The surface covered by this nanobody lay across the beta strands of a cold-shock DNA-binding domain protein from Pediococcus, taking in the neighbouring loops and a short helix. The structures and outcomes below all came from a prediction model, not from measurement, and real binding may differ.

Target sequence: MGNLETGTVTSFDKTKGYGFIELDNGEKAFVHYSAVQSDDFKTLDENEVVQLMVAEGPKGLVAVKVFRKGEQD

Starting nanobody: EVQLQASGGGLVQPGGSLRLSCAASGITDSIIGMSWYRQAPGKQREVVATIPLFGLKRYQDSVEGRFTISRDMAKNTVYLQMNSLKPEDTAVYFCNADLWGGESREYWGQGTQVTVSS

Structure prediction before any mutation:
């Protein structure tokens, strides 16, 4: 596992299942709902603070794993 | 100038099929997702299918198994294959694109009418 970053969900369309997370350094990462680490419904809320692992993708930073507050493991 | 041109609508009997196309031109930023919406008379516009840049396609429950969204990256074109059409699928269908170039921007195509009637 790589290092965890902290970020804030700046947008997430629950119907389309994707959006963006802004890292503390101001960079933005694309997030798809499948990256959300949850046993329940995979979603995110706008302005939610999360921990995430990012990778450099072809079009910029991509969230590869996202951990919601209260989804600690 | 970003333009989305939707086509492929028409009149079809129940159980029939149609294939919608949406060609994007004037793209200067990355397309991060494309979607098909529909709006029936007197109803709110709703997402029917979405294909993101990364990750899984998504479908409205009422069309899953009958509709397929696909994409031709070389042509900047998204398709909606609609099979087993029902009268309740009658609507104006719109394509939609989300672009990212420092800010998120959303673009809409002109609607194409789909009518399913016996």
């Amino acid at each position: 596992m790589g290092n965890l970053e902290t970020g804030t969900v700046t947008s997430f369309d629950k119907t389309k299942g994707y959006g963006f997370i802004e890292l503390d350094n101001g960079e933005k990462a694309f997030v798809h709902y499948s990256a959300v680490q949850s046993d329940d419904f995979k979603t995110l809320d706008e302005n939610e603070v999360v921990q995430l692992m990012v990778a450099e993708g072809p079009k910029g930073l991509v969230a590869v794993k996202v951990f919601r507050k209260g989804e600690q493991d | 100038e970003v333009q989305l041109q939707a086509s492929g609508g028409g009149l079809v009997q129940p159980g029939g099929s149609l294939r919608l196309s949406c060609a994007a031109s004037g793209i200067t930023d990355s397309i991060i997702g494309m979607s098909w919406y529909r709006q029936a008379p007197g109803k709110q516009r709703e997402v029917v299918a979405t294909i993101p840049l990364f990750g899984l396609k998504r479908y409205q429950d009422s069309v899953e198994g009958r509709f397929t969204i696909s994409r031709d990256m070389a042509k900047n074109t998204v398709y909606l294959q609609m099979n087993s059409l029902k009268p309740e699928d009658t609507a104006v269908y719109f394509c939609n694109a989300d672009l990212w170039g420092g800010e998120s921007r959303e673009y809409w195509g002109q609607g194409t009418q789909v009518t399913v009637s016996s």

Residues are numbered sequentially along each chain, with no antibody scheme. Every edit was made in the binder, and each step was compared with the current lead, initially the starting nanobody.

With I32N in CDR1 and F54L in CDR2, the binder's predicted hold on the target loosened in step 1. One edit made a hydrophobic side chain polar, and the other removed an aromatic ring. Neither this variant nor the start could be placed reliably on the target, so no contacts explained the difference. Both edits were dropped.

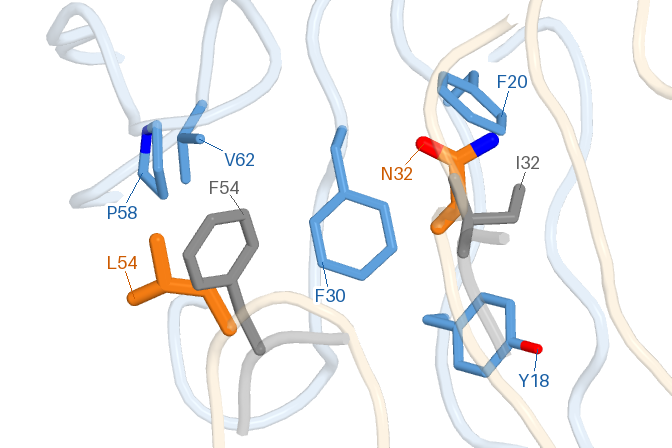
Binder edits F54L and I32N, with old side chains in gray, new ones in orange, and target Tyr18, Phe20, Phe30, Pro58 and Val62 in blue. Each close-up shows one of several predicted models, with close polar atoms joined by dashes; a bond that most other predictions lack is treated as absent in the text.

Scoring P52A in CDR2, step 2, suggested better binding. The nanobody now took up a definite position, with its Ala52 against target Tyr18. Replacing proline may have freed the loop backbone while leaving a small nonpolar group to meet the ring. This became the current lead.

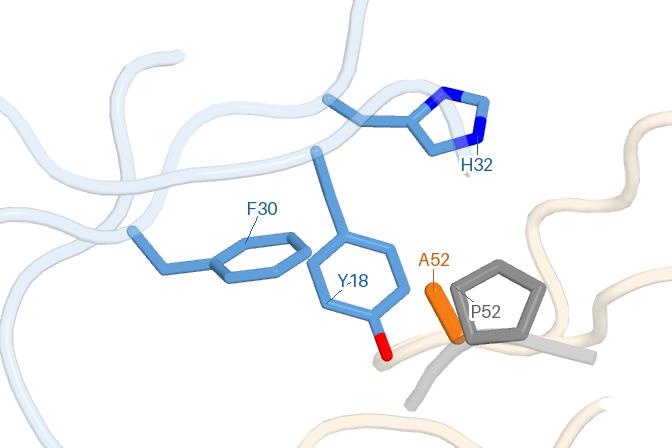
Binder edit P52A beside target Tyr18, Phe30 and His32.

Provided the CDR2 edits F54Y and K57T were both present, as in step 3, the hold was expected to tighten greatly. Binder Tyr54 lay against target Pro58 and Val62, as the phenylalanine had, and binder Thr57 only grazed target His32 and Tyr33, like the lysine before it. These similar contacts did not explain the gain, and neither edit was tested alone here. Both were carried forward.

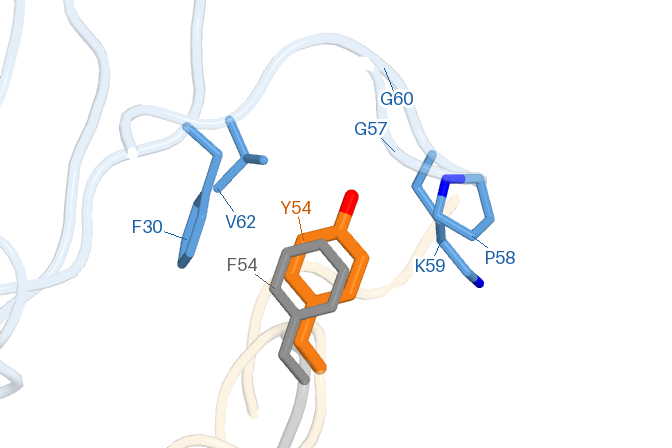
Binder edit F54Y with target Phe30, Val62 and the loop from Gly57 to Gly60.

On the step 4 prediction, D29S in CDR1 and W100E in CDR3 made binding stronger. Binder position 29 had no consistent contact before or after. Binder Trp100 had rested on target Phe20 and Lys28, whereas Glu100 found no lasting partner. Binder Tyr54 also reached target Gly57, while binder Asp98 stopped leaning on target Tyr18. An acid may have suited the surroundings of the target lysine, but the contacts gave no clear reason. Both edits joined the current lead.

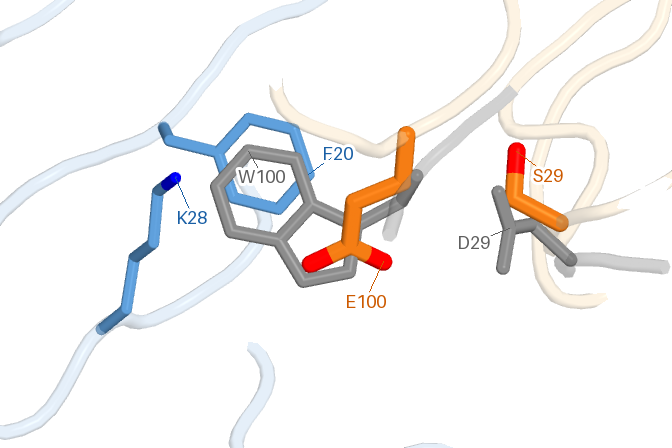
Binder edits W100E and D29S, shown with target Phe20 and Lys28.

With S35D, L56N and E106D in step 5, one in each CDR, the modelled hold loosened sharply. Binder Ser35 had brushed target Lys16, binder Leu56 had sat against target His32, and binder Glu106 had formed a salt bridge to that same lysine. The variant had no dependable binding position. Lost hydrophobic contact or the shorter reach of aspartate could have contributed, and the set was discarded.

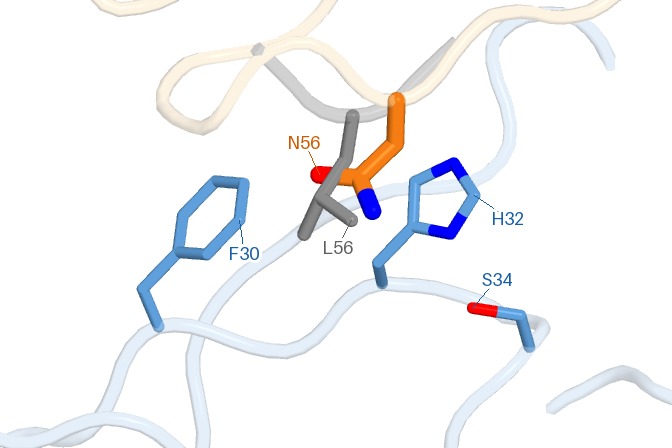
Binder edit L56N near target Phe30, His32 and Ser34.

Scoring G33Y alone in step 6 suggested far poorer binding. Binder Gly33, in CDR1, had sat just within reach of target Tyr18, and with tyrosine there the model no longer settled on a complex. Glycine has no side chain, so the likely inference was that a bulky ring did not fit so close to the target's own. Glycine stayed.

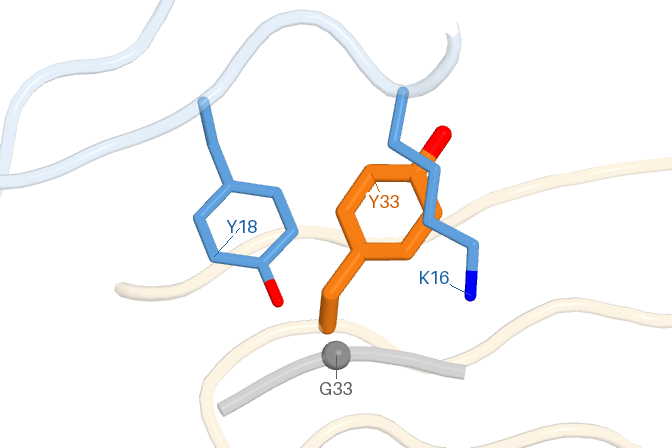
Binder edit G33Y beside target Lys16 and Tyr18.

When G33M, A52L and L56H were present in step 7, the hold was predicted to be much looser. Binder Gly33 and Ala52 had both faced target Tyr18, and binder Leu56 had met target His32, but no reliable arrangement remained. Enlarging two residues beside one ring may have caused crowding, although the histidine's part could not be separated out. None was kept.

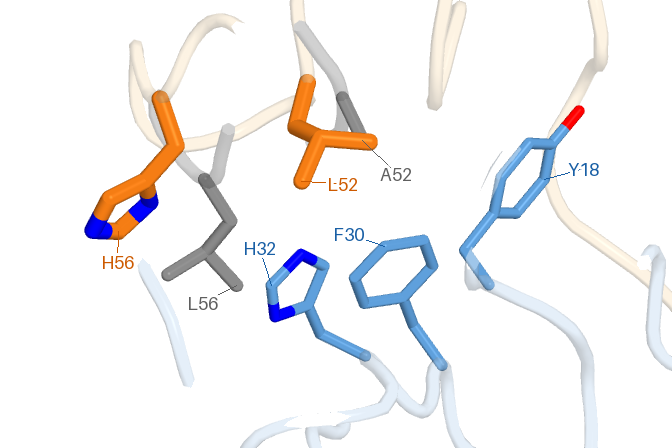
Binder edits A52L and L56H with target Tyr18, Phe30 and His32.

On the step 8 prediction, the CDR3 edits G102S and E106Q made binding about the same. Binder position 102 had no regular partner either way. Binder Gln106 only skimmed target Lys16, giving up the glutamate's salt bridge, while binder Asp98 returned to target Tyr18. That bridge may have been dispensable, or its loss offset. The current lead stood.

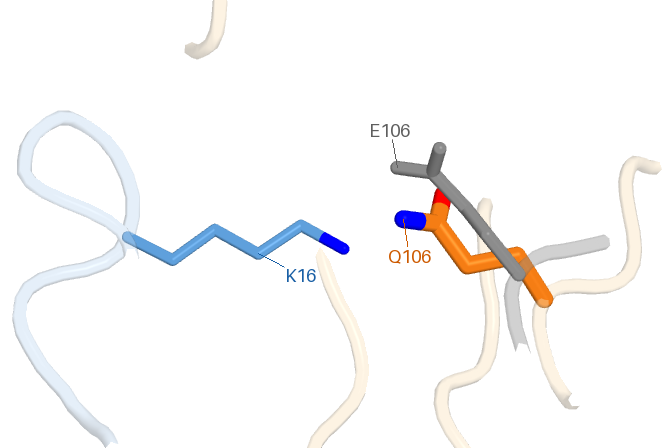
Binder edit E106Q next to target Lys16.

With G33R, T50P and L53G in step 9, the computed hold loosened greatly. In CDR2, binder Thr50 had rested against target Lys16 and Tyr18, and binder Leu53 against target Phe30. The variant could not be positioned with confidence. Arginine may have overfilled the space at binder Gly33, proline may have distorted the backbone, and glycine removed a hydrophobic side chain. Any of these might have been enough, and all were dropped.

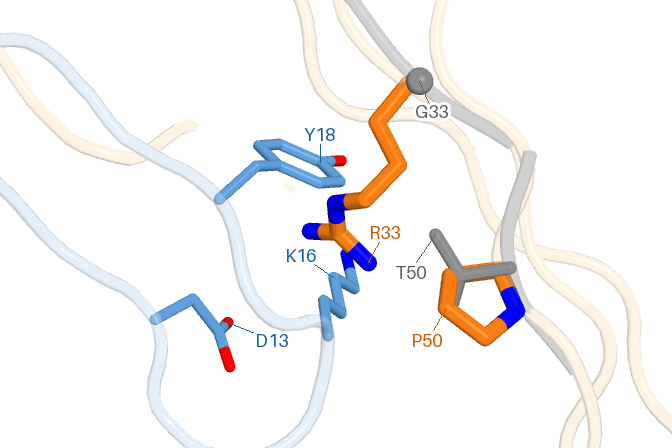
Binder edits G33R and T50P, laid onto the earlier design's pose, with target Asp13, Lys16 and Tyr18.

Scoring R58K in CDR2 with L99R and S104I in CDR3, step 10, suggested better binding. Binder Lys58 kept the arginine's contacts with target Gly17 and Tyr33 but lost its hydrogen bond to the backbone of target Lys14. Binder position 99 still had no lasting contact, whereas Ile104 reached target Phe20, which the serine had not.

Elsewhere, binder Glu100 now met target Phe20 and formed a salt bridge with target Lys28, binder Asp98 settled against target Tyr18, and binder Tyr54 left target Gly57. A better seated CDR3 plausibly accounted for the gain, though no single edit could be credited. All three entered the current lead.

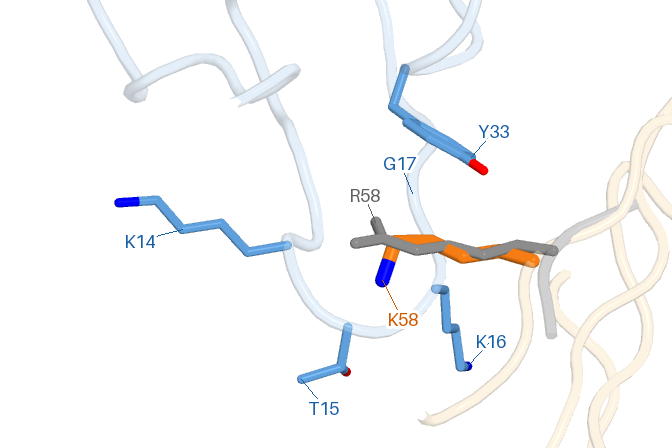
Binder edit R58K with target Lys14, Thr15, Lys16, Gly17 and Tyr33.

Once S35Y was present in CDR1, in step 11, the hold was expected to loosen greatly. Where the serine had made only glancing contact, binder Tyr35 pressed against target Lys16 and hydrogen bonded to it. Binder Asp98 also closed in on that lysine, but binder Thr50 lost target Tyr18. The large ring may have disturbed the surrounding fit by more than its new bond repaid. Serine was retained.

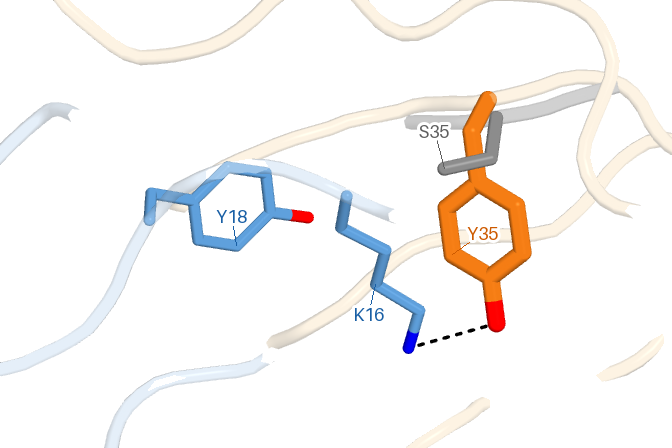
Binder edit S35Y beside target Lys16 and Tyr18.

On the step 12 prediction, S30E, G33A and G102S left binding essentially no different. Binder position 30, in CDR1, remained without a partner, and Ser102 lost the glycine's faint contact with target Lys28. Binder Ala33 sat more fully against target Tyr18, which binder Thr50 gave up. Binder Ala52 and Tyr54 gained target Phe30, and binder Lys58 gained target Lys16. The rearrangement brought no clear benefit and was not adopted.

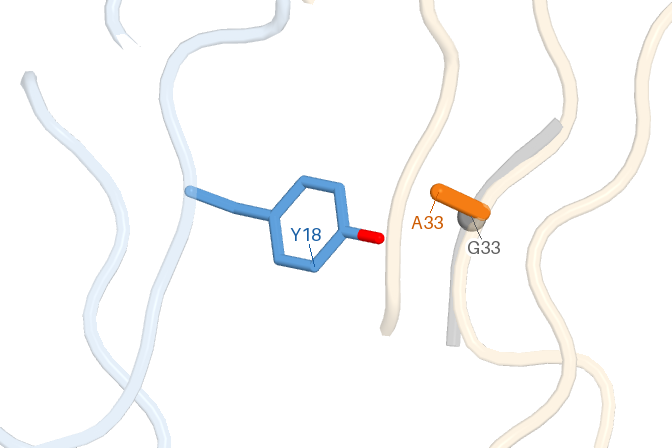
Binder edit G33A next to target Tyr18.

With G33A alone in step 13, the predicted hold was again about unchanged. Target Tyr18 once more gained binder Ala33 and lost binder Thr50, while binder Ala52 reached target Phe30 and binder Lys58 reached target Lys16. There seemed to be room for a methyl group here, although not for the ring tried earlier. The current lead kept its glycine.

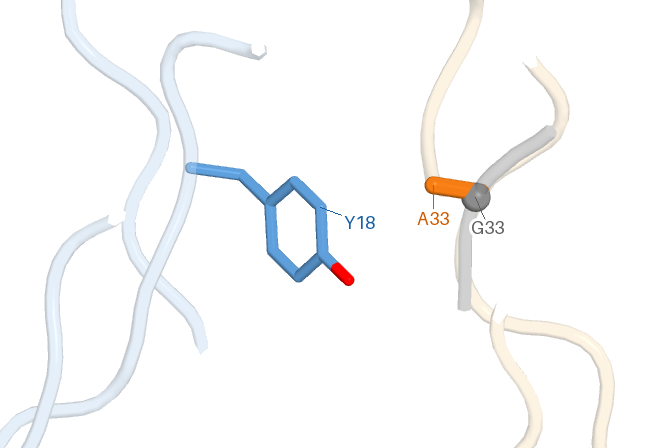
The single binder edit G33A with target Tyr18.

Scoring S35G, L56P and G102E in step 14 suggested much poorer binding. Binder Ser35 and Gly102 had lightly touched target Lys16 and Lys28 respectively, and binder Leu56 had lain on target His32. No trustworthy complex emerged afterwards. Proline might have bent CDR2 out of shape, but the other edits could also have mattered. All three were set aside.

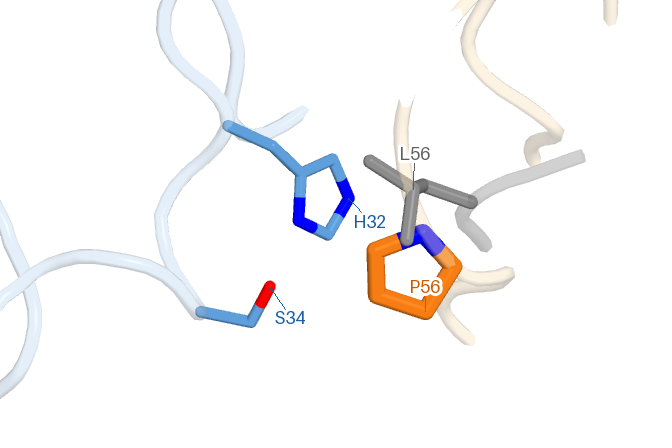
Binder edit L56P near target His32 and Ser34.

When G33D, Y54T and L56Y were present in step 15, the hold was predicted to loosen sharply. In the current lead, binder Tyr54 lay on target Pro58 and Val62 and hydrogen bonded to the backbone of target Lys59, a span that threonine probably could not match. The other edits put a charge beside target Tyr18 and a larger residue beside target His32. The variant's placement was uncertain, so the cause stayed unresolved, and nothing was carried forward.

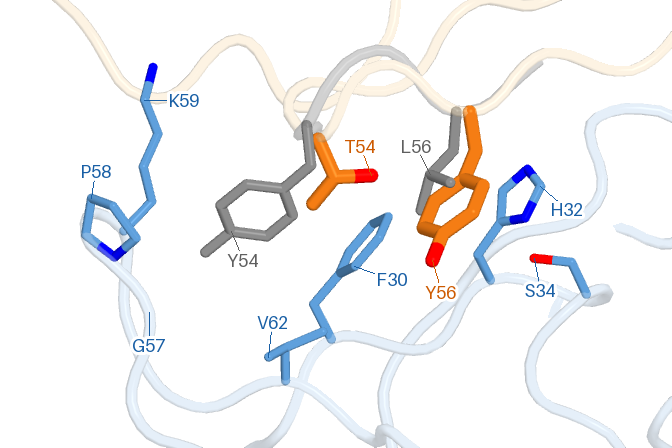
Binder edits Y54T and L56Y, laid onto the earlier design's pose, with target residues including Phe30, His32, Pro58, Lys59 and Val62.

On the step 16 prediction, Y54F and E100F made binding weaker. Binder Phe54 still met target Pro58 and Val62, and binder Phe100 still met target Phe20. What disappeared were the hydrogen bond to the backbone of target Lys59 and the salt bridge to target Lys28. This suggested that at least one of those polar links was useful, and neither edit was kept.

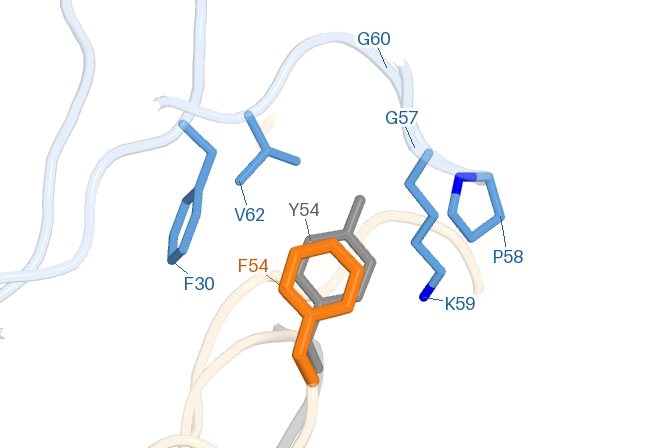
Binder edit Y54F with target Phe30, Gly57, Pro58, Lys59, Gly60 and Val62.

The best design overall was the one from step 10, carrying D29S, P52A, F54Y, K57T, R58K, L99R, W100E and S104I. It was predicted to bind far better than the start, with a confidently modelled interface.

Final nanobody: EVQLQASGGGLVQPGGSLRLSCAASGITSSIIGMSWYRQAPGKQREVVATIALYGLTKYQDSVEGRFTISRDMAKNTVYLQMNSLKPEDTAVYFCNADREGGEIREYWGQGTQVTVSS

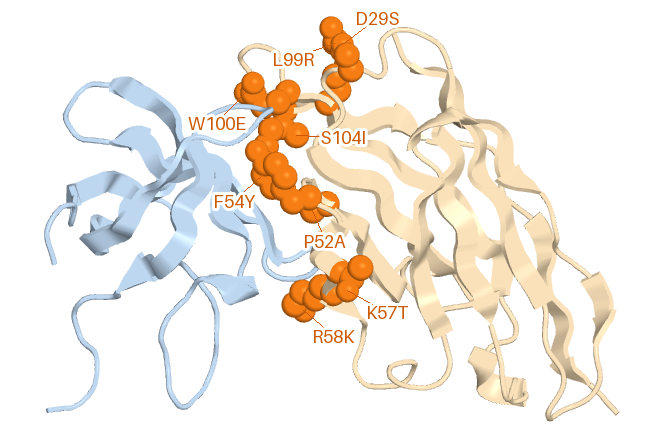
The whole final complex, with the target in pale blue, the binder in pale orange and side chains that differ from the start as orange spheres.

For this target, the predictions favored nonpolar binder side chains over the exposed rings. Binder Ile32 and Ala52 covered target Tyr18, binder Ile32 and Ile104 covered target Phe20, binder Leu53 met target Phe30, and binder Leu56 met target His32. Around them, binder Val47 lay against target Thr15, binder Thr50 against target Lys16 and Tyr18, and binder Lys58 against target Gly17 and Tyr33.

The favored design also gave the target's lysines polar partners. Target Lys16 made hydrogen bonds with binder Tyr37, in the framework, and Asn96, plus salt bridges with binder Asp98 and Glu106, though the last charge appeared replaceable. Binder Glu100 paired with target Lys28, and binder Tyr54 offered both a ring and a hydroxyl to the target loop around Lys59. Together, those two were preferred to a pair of phenylalanines.

The clearest thing to avoid was bulk close to target Lys16 and Tyr18. The predictions favored glycine or alanine at binder position 33, serine over tyrosine at 35, and alanine over proline at 52. Every replacement of binder Thr50, Leu53 or Leu56 also fared badly, but always alongside other edits, so keeping them was a cautious reading of the predictions and not a demonstrated requirement.